User: What surface of the target does this antibody cover?

Advisor: A mostly helical patch, rich in lysine and arginine, on a Spo0A C-terminal domain-containing protein from Eubacteriales. The structures and the changes in binding are all computed, not measured.

User: Here are the sequences.

Target: MKIYSEDAYHLLHRLGATANYTGFSYLVRALQLCAEEPERLLLVTKWLYPDVAKQYGTNWKAVERNIRTVGRVIWNSNRPLLEDLARRELSQKPCTAQLLAILHASLLPSGSSTDEE

Starting Fv: VH: DVQLQESGPSLVKPSQTLSLTCSVTGDSITDDYWSWIRKFPGNRLEYMGYVDDGGGTVYNPSLKSRISITRDTSKNQYYLDLNSVTTEDTATYYCANNNLEYWGQGTLVTVSA VL: DIVLTQSPATLSVTPGNSVSLSCRASQSVDKFLHWYQQKSHESPRLLIKAASERVSGIPSRFSGSGSGTDFTLSINSVETEDFGMYFCQQDSTLTDTFGGGTKLEIK

Numbering is sequential along each chain; binder residues carry VH or VL, and unmarked residues are the target's. What does VH N99Y + VL D30S do?

Advisor: Predicted binding is about unchanged. VH Asn99 only brushes Lys61 and Arg65, whereas tyrosine packs against both and hydrogen-bonds to the backbone of Lys61 and Ala62. VH Glu101 gains a salt bridge to Arg65, and VL Ser30 loses a faint touch on Gly57. The added contacts bring no net benefit, so the start remains the running best.

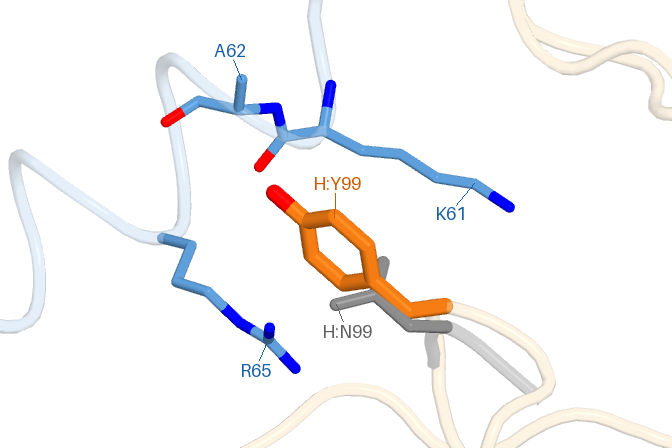
VH N99Y beside Lys61, Ala62 and Arg65, with the old side chain gray, the new one orange and target residues blue. Throughout, dashed lines are the polar contacts of just the one model drawn; the description keeps to bonds found in a majority of the models.

User: What about VL F32E + VL T93S?

Advisor: Predicted binding is much weaker. VL Phe32 normally lies against Thr58 and Asn59, and VL Thr93 hydrogen-bonds to the Trp60 backbone. The variant has no reliable pose, so replacing a packing ring with a charge is only a plausible cause.

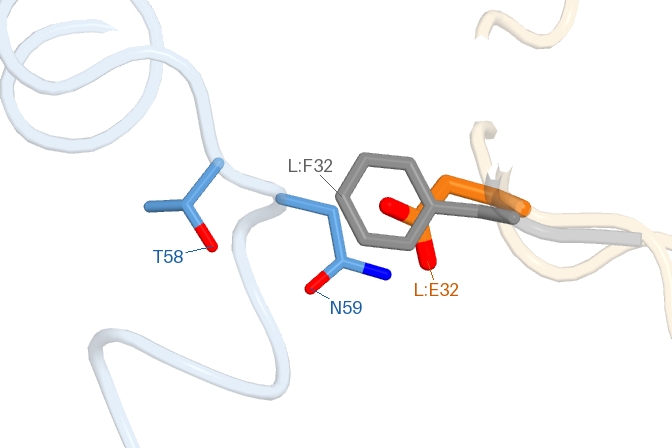
VL F32E near Thr58 and Asn59, with the variant overlaid on the earlier pose.

User: And VH D32E + VH G56N?

Advisor: This pair comes out behind in the prediction. VH Glu32 keeps the aspartate's salt bridge to Arg68, and VH position 56 makes no lasting contact either way. The contacts do not explain the loss.

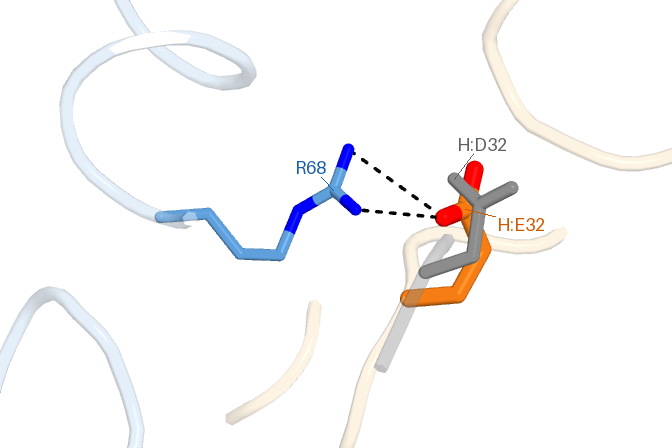
VH D32E beside Arg68.

User: How does VH D31E + VH Y33F fare?

Advisor: It comes out level in the prediction and is not kept. VH Glu31 retains the backbone hydrogen bond to Arg68 and the salt bridge to Lys93, adding one to Arg72. VH Phe33 packs on Thr45, Trp60 and Glu64 as tyrosine does, suggesting the hydroxyl is dispensable here. VL Leu94 slips off Thr45.

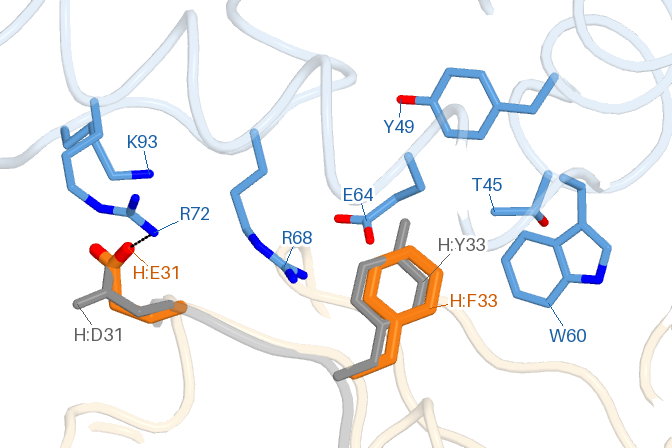
VH D31E and VH Y33F among Thr45, Trp60, Glu64, Arg68, Arg72 and Lys93.

User: What happens with VH N99D + VL L94F?

Advisor: These swaps are expected to enhance affinity greatly, and they form the new running best. VH Asp99, in CDR-H3, turns a glancing contact into a salt bridge with Arg65. VL Phe94 only grazes Trp60, where leucine packs on Thr45, Lys46 and Trp60, and VL Thr93 loses its hydrogen bond. The charge pair looks the likelier source of the gain, though neither swap is tested alone.

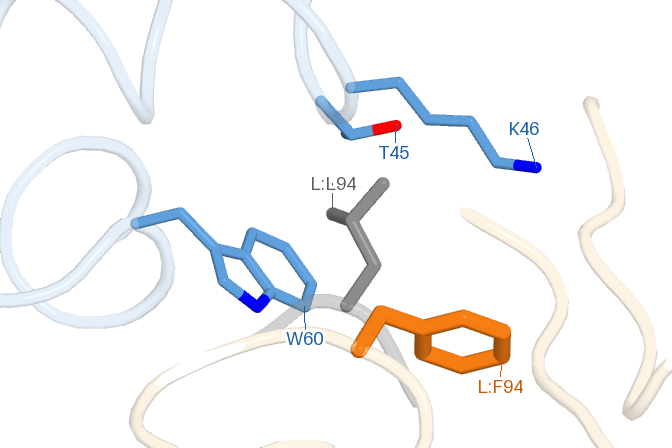
VL L94F near Thr45, Lys46 and Trp60.

User: From there, VH V58P + VL F32W + VL D96Q?

Advisor: The trio falls far behind in the prediction. VH Pro58 gives up valine's packing on Lys46, and VL Gln96 reduces a salt bridge with Lys61 to a hydrogen bond. VL Trp32 still covers Thr58 and Asn59, but the pose shifts, taking VH Tyr33 off Trp60 and VH Asp53 off Cys95. Any of the three could be responsible.

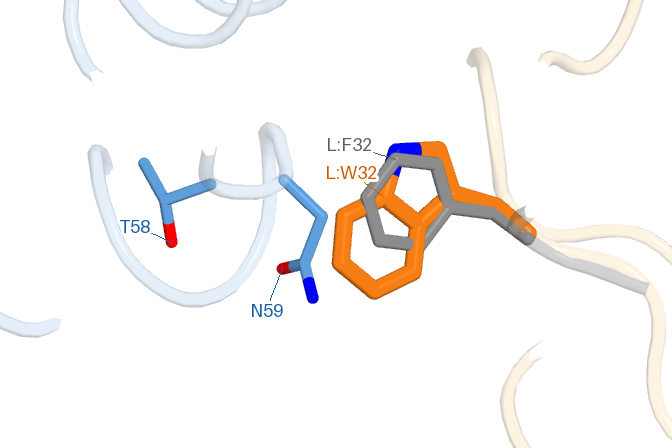
VL F32W beside Thr58 and Asn59, with the old binder overlaid on the new pose.

User: What of VH V58D + VL T93G + VL T95H?

Advisor: Predicted binding is stronger, and all three carry forward. VH Asp58, in CDR-H2, packs on Lys46 as valine does and also pairs with its charge. VL Gly93 merely skims Trp60 and VL His95 has no stable contact, so the new salt bridge is the most plausible explanation.

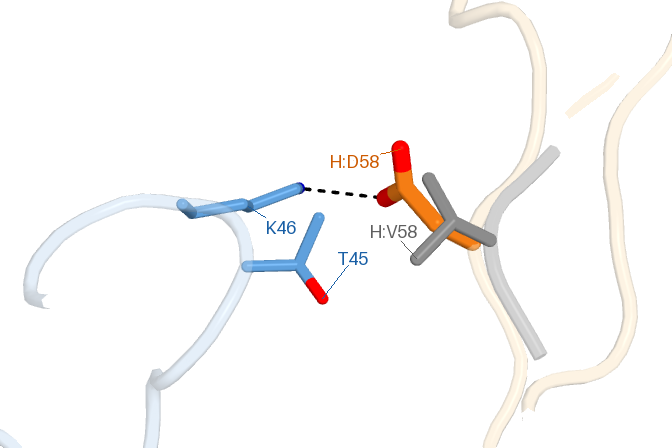
VH V58D beside Thr45 and Lys46.

User: And VH L100F + VL S92R?

Advisor: The pair comes out ahead in the prediction and joins the running best. VH Phe100, like leucine, hardly reaches Lys61. VL Arg92 keeps serine's light touch on Asn59 and adds one on Trp60. Such marginal contacts leave the gain unexplained.

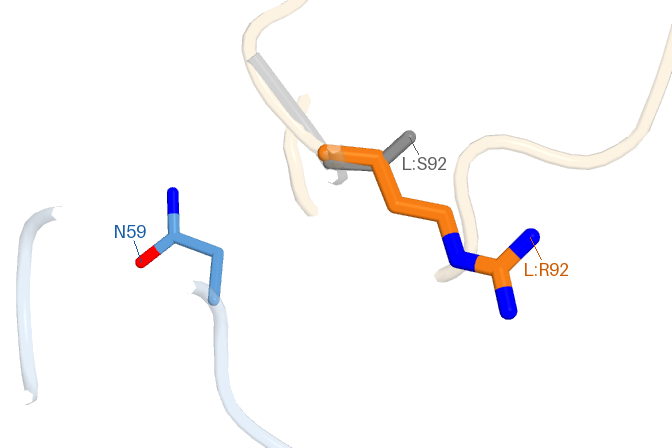
VL S92R near Asn59.

User: What does VH N98D + VH D99E do?

Advisor: It is expected to reduce affinity sharply. VH Asn98 packs on Lys61 and makes a backbone hydrogen bond with it. Aspartate gives up both, pairing with Arg68 but sitting near the like-charged Glu64. VH Glu99 still bridges to Arg65, yet VL Asp91 loses its salt bridge to Lys61, and VH Tyr33 loses a hydrogen bond that it makes to Thr45 in the running best. Repulsion and a disturbed Lys61 site may outweigh the new pairing.

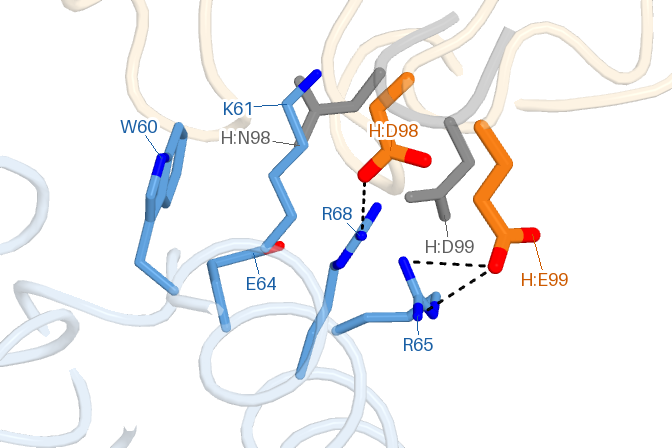
VH N98D and VH D99E among Lys61, Glu64, Arg65 and Arg68.

User: How about VH Y33S + VL F94L?

Advisor: Predicted binding is weaker. VH Ser33 hydrogen-bonds to Glu64 but cannot replace the ring's packing on Thr45, Trp60 and Glu64. In the running best, VL Phe94 rests against Thr45, Lys46 and Trp60; leucine reaches only Lys46. VH Tyr50 and VH Asp52 pick up contacts with Thr45, apparently too little to offset the reduced cover on Trp60.

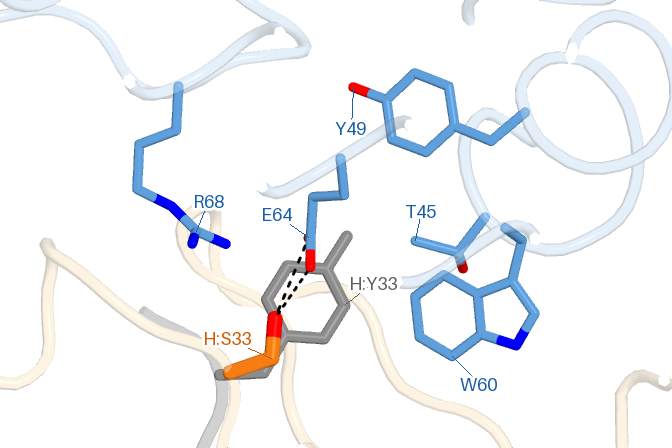
VH Y33S near Thr45, Trp60 and Glu64.

User: And VH N98E + VL R92M + VL H95E?

Advisor: This trial comes out far behind in the prediction. VH Glu98 still packs on Lys61 and gains a salt bridge to Arg68, but it loses the backbone hydrogen bond and approaches Glu64. Again VL Asp91 loses its bridge to Lys61 and VH Tyr33 its bond to Thr45. The VL swaps remove only faint contacts with Trp60 and Lys46, so the added acid in VH is the main suspect.

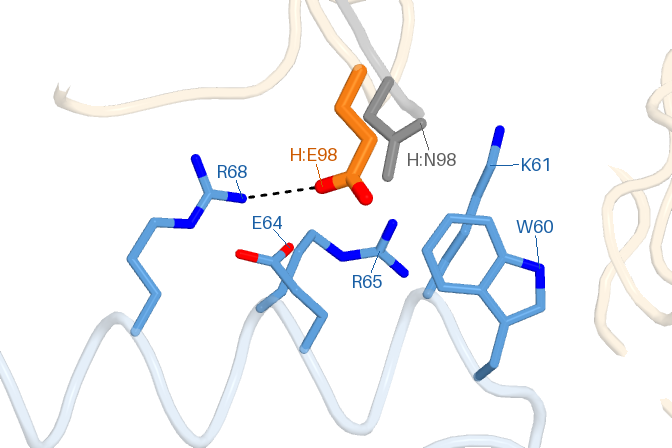
VH N98E among Lys61, Glu64 and Arg68.

User: What follows from VH Y33L + VH G54L + VH N98D?

Advisor: Much weaker predicted binding. The swaps remove the ring on Trp60, add bulk near Cys95 and replace the asparagine against Lys61. No dependable pose emerges, so their effects cannot be separated.

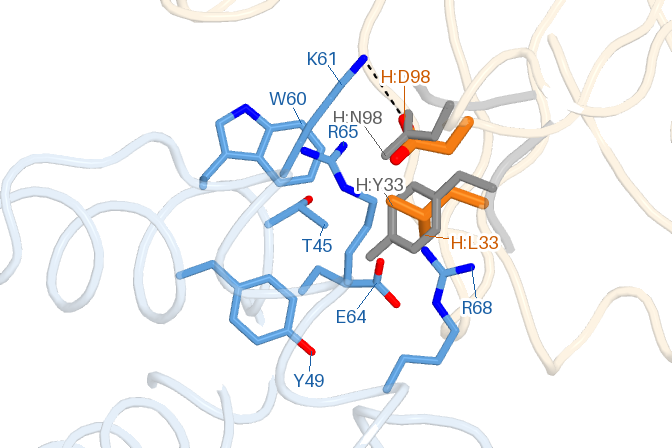
VH Y33L and VH N98D with Thr45, Trp60, Lys61 and Glu64.

User: What about VH N98Y + VH F100I?

Advisor: A large drop in affinity is expected. VH Tyr98 keeps the backbone hydrogen bond, adds another to Lys61 and packs on both Trp60 and Lys61, while VH Ile100 stays peripheral. VL Phe94 gains Pro50, but the VL Asp91 bridge to Lys61 and the VH Tyr33 bond to Thr45 disappear. The larger ring may unsettle its neighbours.

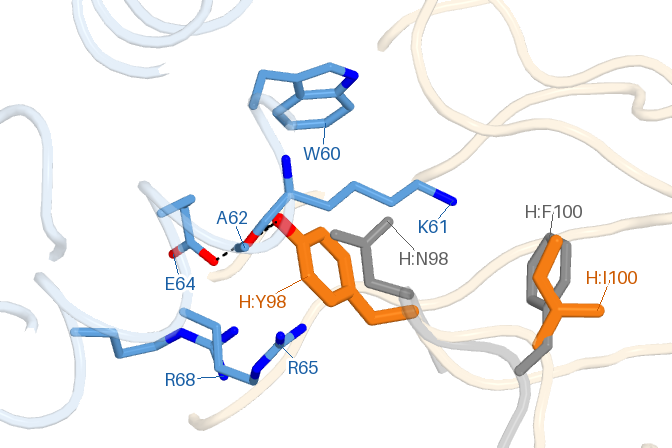
VH N98Y and VH F100I near Trp60, Lys61 and Glu64.

User: And VH D32E + VH N98L?

Advisor: The prediction puts it far behind. VH Glu32 loses the salt bridge to Arg68, though it also escapes the nearby charge of Glu64. VH Leu98 keeps the backbone hydrogen bond and packs on Trp60 and Lys61, but VH Tyr33 again loses its bond to Thr45. Acidic, aromatic and aliphatic replacements for VH Asn98 all accompany large predicted losses, suggesting a site suited to a small neutral amide, although none is tested alone.

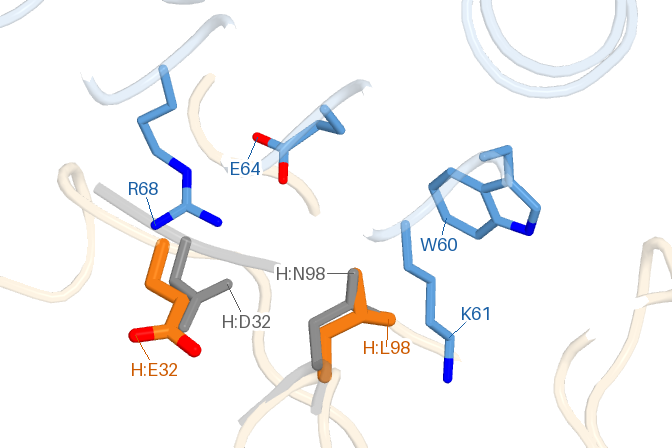
VH N98L and VH D32E among Trp60, Lys61, Glu64 and Arg68.

User: How does VH Y33R + VL D91E fare?

Advisor: Predicted binding is far weaker. VH Arg33 pairs with Glu64 and packs on Trp60 but abandons Thr45, and VH Asp52 now lies near the like charge of Glu64. VL Glu91 keeps the Lys61 salt bridge and one hydrogen bond to Asn59, while losing the backbone bond to Asn59 and the packing on Lys61. Charge pairing apparently cannot replace the original fit.

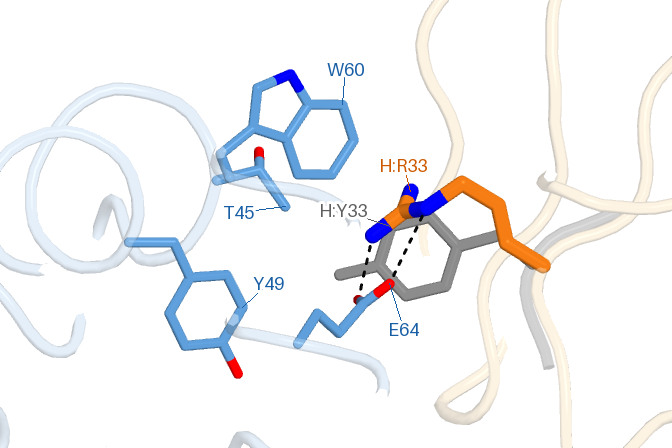
VH Y33R near Thr45, Trp60 and Glu64.

User: Which design is best overall?

Advisor: The one carrying VH V58D + VH N99D + VH L100F and VL S92R + VL T93G + VL L94F + VL T95H. Its modelled interface is confident, and its predicted binding is much stronger than the start's.

Final Fv: VH: DVQLQESGPSLVKPSQTLSLTCSVTGDSITDDYWSWIRKFPGNRLEYMGYVDDGGGTDYNPSLKSRISITRDTSKNQYYLDLNSVTTEDTATYYCANNDFEYWGQGTLVTVSA VL: DIVLTQSPATLSVTPGNSVSLSCRASQSVDKFLHWYQQKSHESPRLLIKAASERVSGIPSRFSGSGSGTDFTLSINSVETEDFGMYFCQQDRGFHDTFGGGTKLEIK

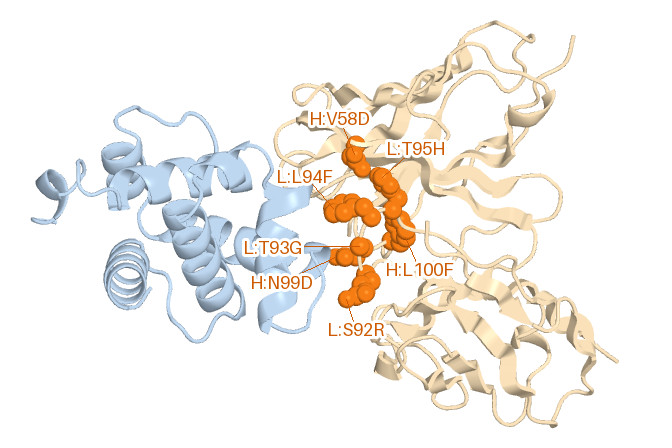
The final complex, with the target pale blue, the binder pale orange and side chains changed from the start as orange spheres.

User: So what does this target want from a binder?

Advisor: The predictions favor acids facing its basic residues: VH Asp58 at Lys46, VH Asp99 at Arg65, VH Asp32 at Arg68, VH Asp31 at Arg72 and Lys93, and VL Asp91 and VL Asp96 at Lys61. They also favor aromatic packing, with VH Tyr33, VH Tyr50 and VL Phe94 around Trp60, and VL Phe32 on Thr58 and Asn59. VH Asp53 adds hydrogen bonds to Thr96, and VH Asn98 supplies a compact, neutral partner for Lys61.

Since the swaps come in groups, the cautions are inferences. The predictions argue against acid or extra bulk at VH position 98, losing the ring at VH position 33 or VL position 32, and lengthening VH Asp32 or VL Asp91. They favor new salt bridges that leave the existing contacts around Trp60 and Lys61 largely in place.